Editing a minibinder against the transpeptidase ErfK/SrfK

The starting design is a 66-residue minibinder that lays two helices and their connecting loop against strands and loops of its target, the lipoprotein-anchoring transpeptidase ErfK/SrfK from Sphingomonadales. All structures and binding effects here are computed predictions, not experimental findings.

Target sequence: MRWLVLILAAAAAGGLYAAQSPLVAHSAQVTAKPVAAIAAAPIGSEDRITLTPQQRREASAEGGFRQVPLSLLRVNRRMHYGDFEWNDEGVPAGPITIRVDLRTQLLSVFRGGHEIGTAVALYGADSKETPLGSFPVLWKGKDHRSSLYDAPMPFTLRLTGDGVAIHGSNVRWGAATHGCVGVPTEFARHLFAQAKVGDVVTIVRTPSPGPKATG

Starting binder: MKILRRKRRAEYFGLLKIYDYLADKLIEMIDDGVDTQSPEYQEIAELIDDVYKRIEAIEEMEEKEQ

Predicted complex (target, then binder):
């Protein structure tokens, strides 16, 4: 296995990072409702937003959800590189699914349609692009180390036979991966505890949203 | 010692081939729309996990003998 994944080349020579972050509003972007409507429906907890039927249709149109989401974590702050939220309080146990959107650089973990974790992620920028599609977790490694770069890859979830993985990393502005999806290490620890071999990760690149109604 | 190491190496390469086949099979099943909670999907996922654990154990033995 380890020698089969020796595909990565160049190190972090180019922080080729389109570092502009539309990330802050992962949960808030779903809240297109007027302020008054927001105040009227405190469902669940202060930590969670239940999606309206329209918001669920918008999520389905974005794609990349194995199950149309029912709720998202409420993030009351802008998320920067290295930031994450993890909160599965009140969410029934069960299998998870993972969604990564390379455009927004957000990774989301869902259980039963409820988001239980979200983080800013790094992805491959140079000639080794992070692939799009749906991939099973093939392998888990708590203290994995890249043999190619002799670098730690804590809490690794491997997705492809050629070595694409999700793992803990030092997520900073200007950093990039060699095709892997890097998340903050503490987030990777939470995700690693929930993930099983066979769980599906879906990686998408959504188009940039245009203003739907100008003026 | 030589005989044991040769047998371990043969097992190792055989396991790598089995692992690659199973990984490709899971990806094929996902692309075909197989329910990932189905028994047939879960059996392959469990087998991949078991095969990998054996591969890892062999790699650790080889590392310690150096």

On the binder's first helix, Y19 hydrogen-bonds to the backbone of target L138, and A23 rests against that leucine. Binder L26, I27 and I30 gather around target P136, with I30 also reaching V200, while loop residue Q37 meets target P95. On the second helix, Y41 hydrogen-bonds to the backbone of target G198, and A45, I48 and D49 surround target V197. I48 also touches target L138, and Y52 both leans on and hydrogen-bonds to target W139.

What happens with I3N and I48V together? Predicted binding is stronger, and this mutant becomes the current lead. Position 3 has no lasting contact with the target in either form. The shorter valine at 48 keeps target V197 but lets go of L138, so the contacts do not explain the gain, and neither edit can take sole credit.

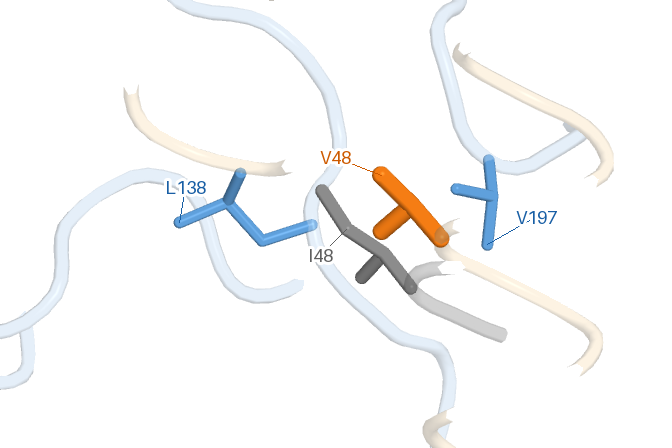
I48V beside target L138 and V197, with the old side chain gray, the new one orange and target residues blue. Throughout, dashed lines are the polar contacts of just the one model drawn; some don't hold up in repeat predictions, and the text doesn't count them.

How does the current lead respond to I30T, I44V and Y52H? Predicted affinity decreases sharply, and the edits are dropped. The mutant cannot be placed reliably on the target. Beforehand, I30 covers target P136 and V200, Y52 lies against target W139, and I44 makes no consistent contact. The first two are the likelier suspects, but this mutant cannot separate them.

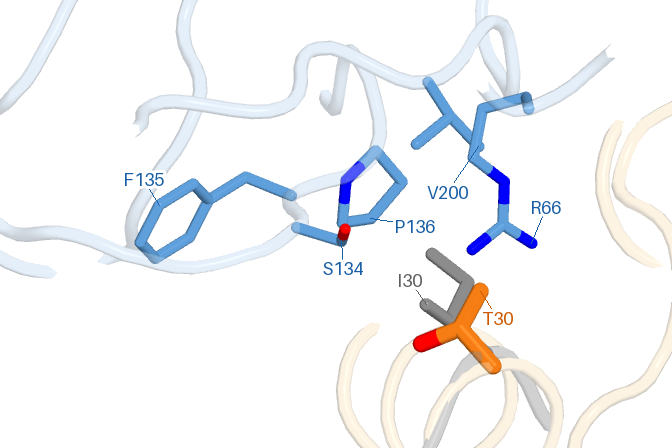
I30T overlaid on the earlier pose, with target R66, S134, F135, P136 and V200.

What does Y52H do alone? It is predicted to be beneficial and joins the current lead. Histidine sits against target W139 just as tyrosine does. The smaller, more polar ring may suit that spot better, though the contacts show no clear reason.

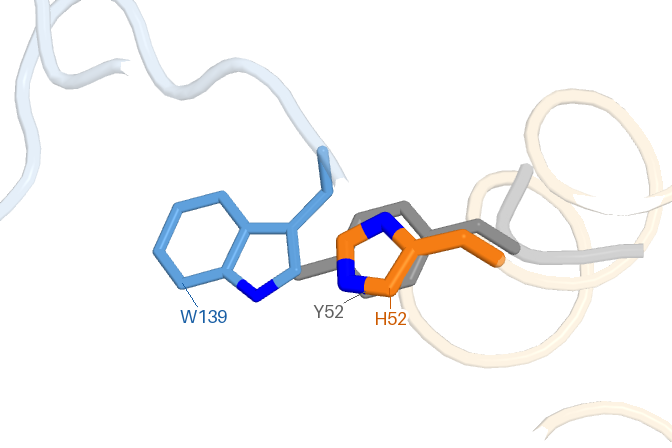
Y52H next to target W139.

What about A45L with H52F, both on the second helix? Predicted binding is much weaker, so neither stays. Where alanine only grazes target V197 and G198, leucine presses against them, while F52 remains on target W139. The binder shifts: Y19 loses its hydrogen bond to target L138, and T36 and Q37 leave target V200 and P95. New contacts, from Y19 to target G161 and I27 to target F135, apparently do not compensate. Extra bulk at 45 may push the binder out of place, but that edit is not tested alone.

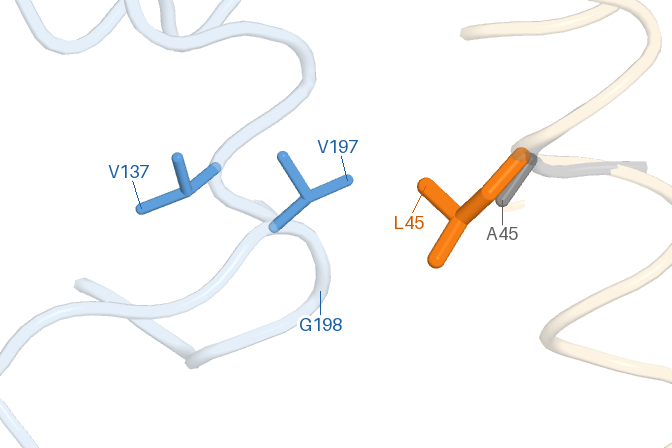
A45L with target V137, V197 and G198, the old binder overlaid on the new pose.

And I30T by itself? It is predicted to be strongly deleterious and is set aside. No dependable binding position emerges. Threonine is branched like isoleucine but smaller and more polar, so in this sequence it probably covers target P136 and V200 too poorly. This edit alone could account for the earlier triple mutant's decline.

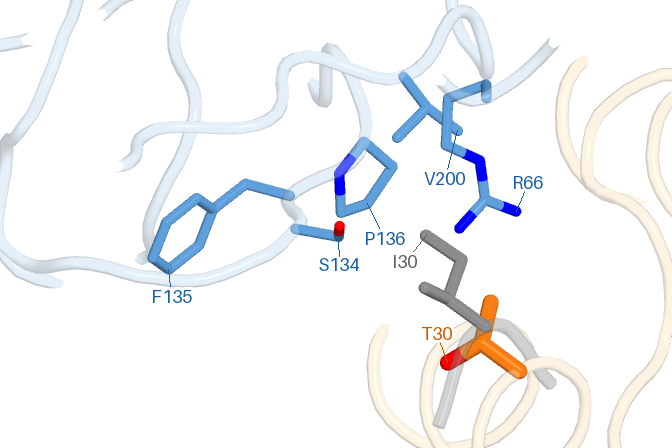
I30T alone, superimposed on the earlier pose near target S134, P136 and V200.

What follows from Q37R and Y41F? Predicted affinity decreases greatly, leaving the current lead unchanged, and the mutant's placement is uncertain. Phenylalanine lacks the hydroxyl that Y41 can offer the backbone of target G198, and arginine brings a long, charged side chain to the loop beside target P95. Either change could be responsible.

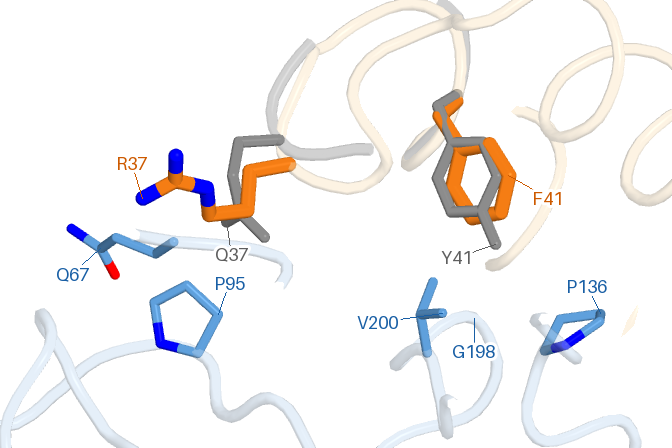
Y41F and Q37R overlaid on the earlier pose, near target P95, G198 and V200.

How do A23V, A45E and E56M fare? The set is predicted to be highly deleterious and is discarded, with no trustworthy pose to inspect. In the current lead, A23 brushes target L138, A45 skims target V197 and G198, and E56 just reaches target K140. Larger residues may not fit the alanine sites, and a charge beside V197 could be costly, but the effects cannot be separated.

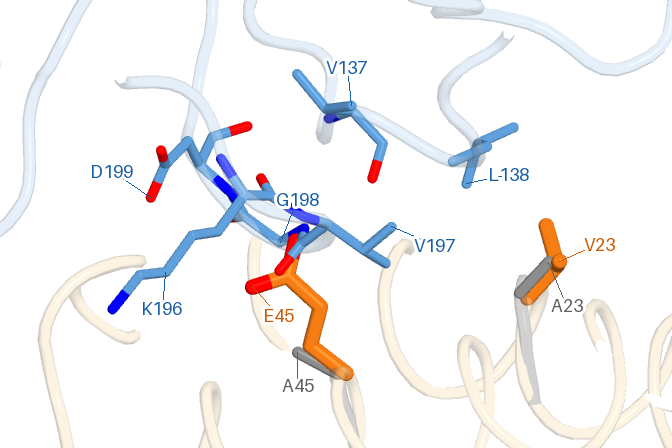
A23V and A45E superimposed on the earlier pose, near target L138, V197 and G198.

What is the effect of Y19F on the first helix? Predicted affinity increases, and the edit is carried forward. Removing the hydroxyl ends the hydrogen bond to the backbone of target L138, but the ring now settles against L138 and W139. Binder A23 and V48 also close in on L138. Closer nonpolar packing seems to be worth more here than that bond.

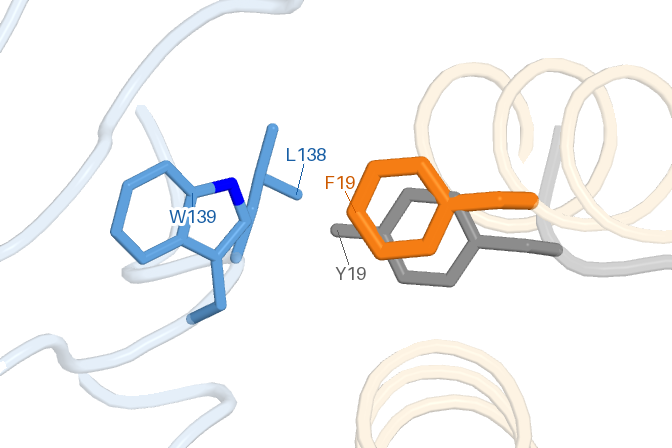
Y19F beside target L138 and W139.

What if the same position changes again, with F19L? Predicted binding is weaker, so F19 stays. Leucine loses target L138 and only grazes W139. Being hydrophobic appears insufficient without the reach and flat face of the ring.

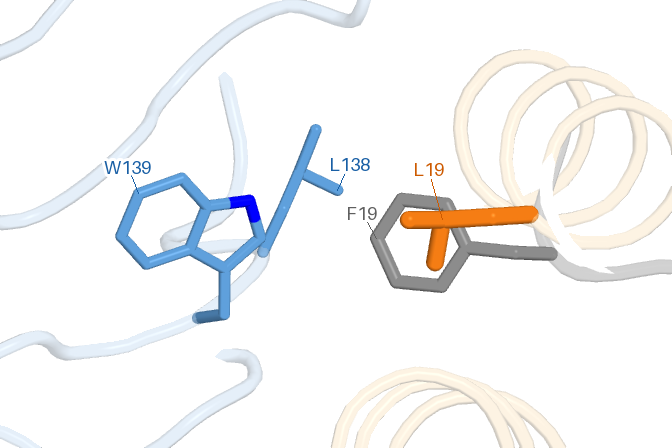
F19L with target L138 and W139.

Where do F19E, L26A and H52F take the design? Predicted binding is far weaker, and none is kept. The binder shifts, and glutamate at 19 holds neither target L138 nor W139. A26 still touches target P136, while F52 meets target L138 and R158 as well as W139. Trading a nonpolar ring for a charge is a plausible cause, though the other edits may contribute.

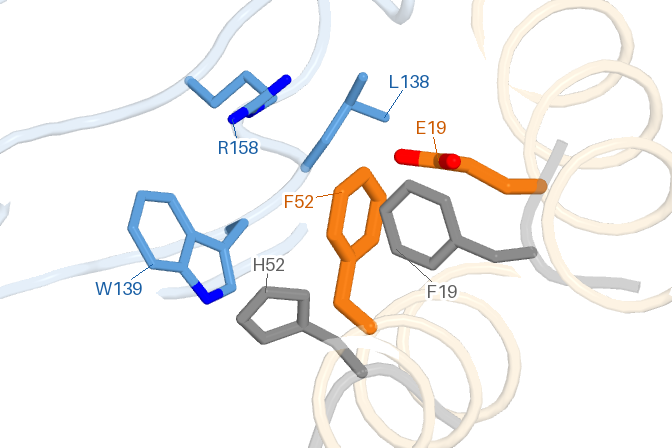
H52F and F19E with target L138, W139 and R158.

How does I30K compare? Predicted affinity decreases steeply, and the current lead stands. Isoleucine here lies against target S134, P136 and V200, whereas the lysine mutant finds no convincing pose. A long, charged side chain is probably hard to accommodate on this largely nonpolar patch.

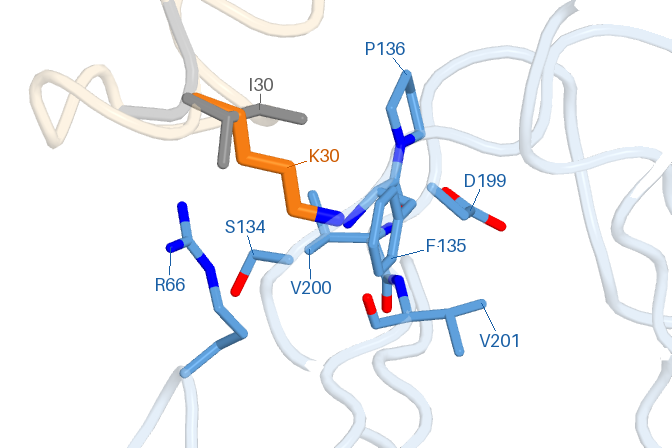
I30K overlaid on the earlier pose, near target S134, P136 and V200.

What comes of combining I27T, I30T and D31Q? The trio is predicted to be beneficial and enters the current lead. T27 keeps the contact with target P136. T30 fits against target S134, F135, P136 and V200, and its backbone hydrogen-bonds to target R66. Q31 bonds to the backbone of target S134, where D31 has no stable contact, although F19 loses touch with target L138.

The same I30T is predicted to be strongly deleterious alone in an earlier lead, so context matters. Its new neighbors may let this end of the helix sit differently, and Y19F has also arrived since then. No single edit can be credited.

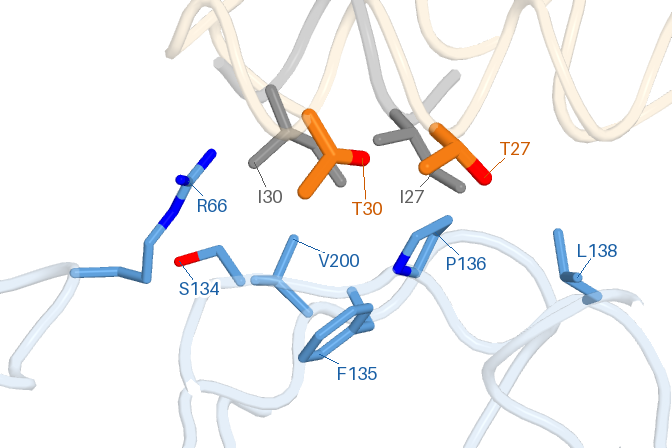
I30T and I27T with target R66, S134, F135, P136 and V200.

What does D49I do on the second helix? Predicted binding is much weaker, and aspartate is retained. Both side chains touch target V197, which might seem a natural partner for isoleucine, but neighboring V48 loses target L138. The branched side chain may disturb the helix's seating, though the contacts only partly explain so large a drop.

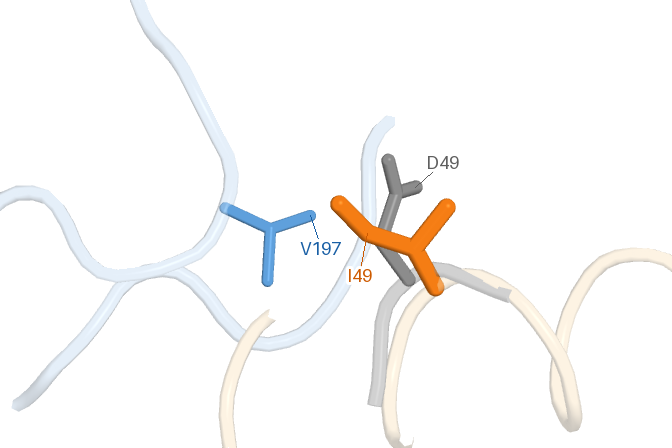
D49I beside target V197.

What happens when F19Y and H52Y restore both starting tyrosines? Predicted affinity decreases, so the reversal is not adopted. Y19 regains its bond to the backbone of target L138 but leaves W139, Y52 stays against W139, and V48 loses L138. The result agrees with the earlier single edits at these positions.

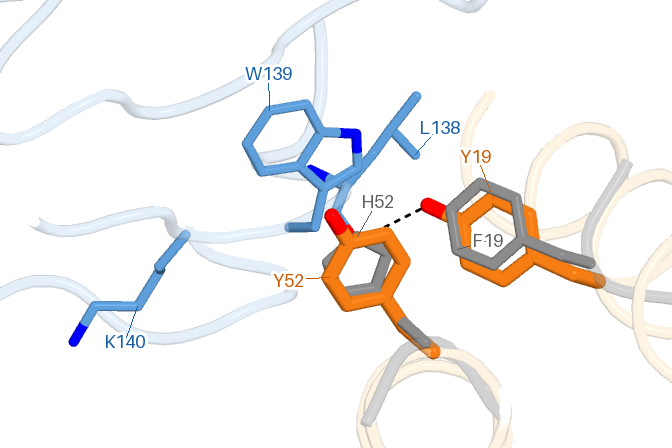
F19Y and H52Y with target L138, W139 and K140.

How does M61R, late in the second helix, affect things? It is predicted to be neutral and is not carried forward. Neither methionine nor arginine engages the target consistently, which probably explains why the added charge matters little.

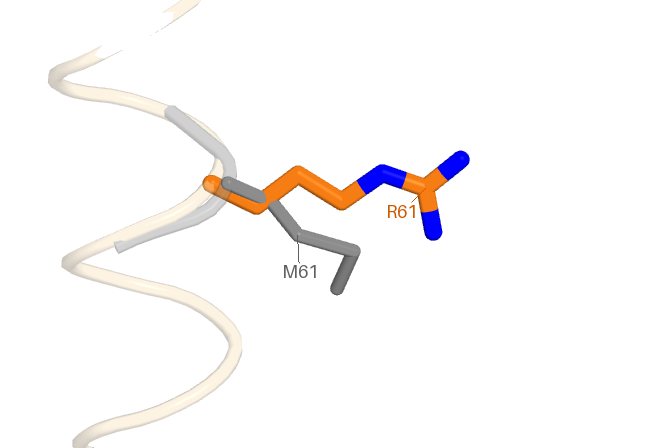
M61R, with no target residue close enough to draw.

And E40D with E65Q? Predicted binding is essentially unchanged, and the current lead remains. One edit shortens an acidic side chain and the other removes a charge, both at second-helix positions with no persistent target contact before or after.

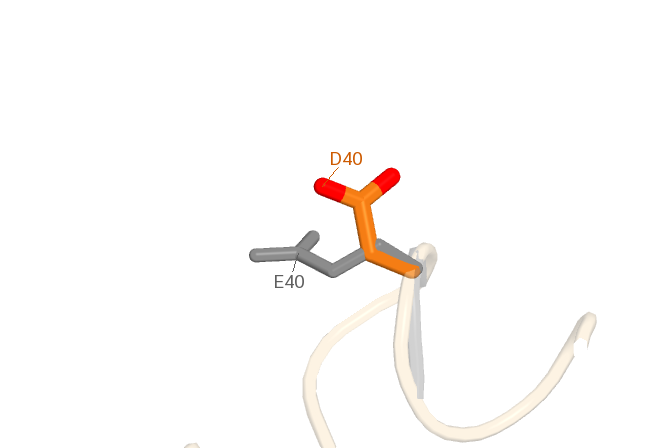
E40D, with no target residue near enough to show.

The best design overall carries I3N, Y19F, I27T, I30T, D31Q, I48V and Y52H. Its predicted binding is far stronger than the starting design's, and its interface is modelled with confidence.

Final binder: MKNLRRKRRAEYFGLLKIFDYLADKLTEMTQDGVDTQSPEYQEIAELVDDVHKRIEAIEEMEEKEQ

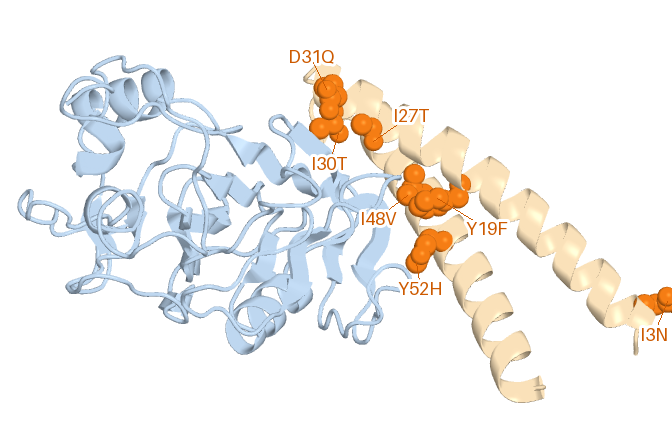
The final complex, with the target pale blue, the binder pale orange and side chains that differ from the start as orange spheres.

The predictions favor a binder that covers the target strand from S134 to W139 and the nearby V197, G198 and V200. Around target W139, they prefer phenylalanine at binder position 19 over tyrosine or leucine, and histidine at 52 over tyrosine. Around target P136, they favor L26 with T27, T30 and Q31 as a group, combining close packing with backbone hydrogen bonds. The best design also holds target L138 with A23 and V48, V197 with V48 and D49, P95 with Q37, and the G198 backbone with Y41.

The same predictions argue against lysine at 30, threonine there without its accompanying edits, and isoleucine at 49. More tentatively, because the edits come in groups, they discourage enlarging A23 or A45, putting a charge at 19, or replacing Q37 and Y41. Binder positions 40, 61 and 65 tolerate the changes tried but offer no predicted gain.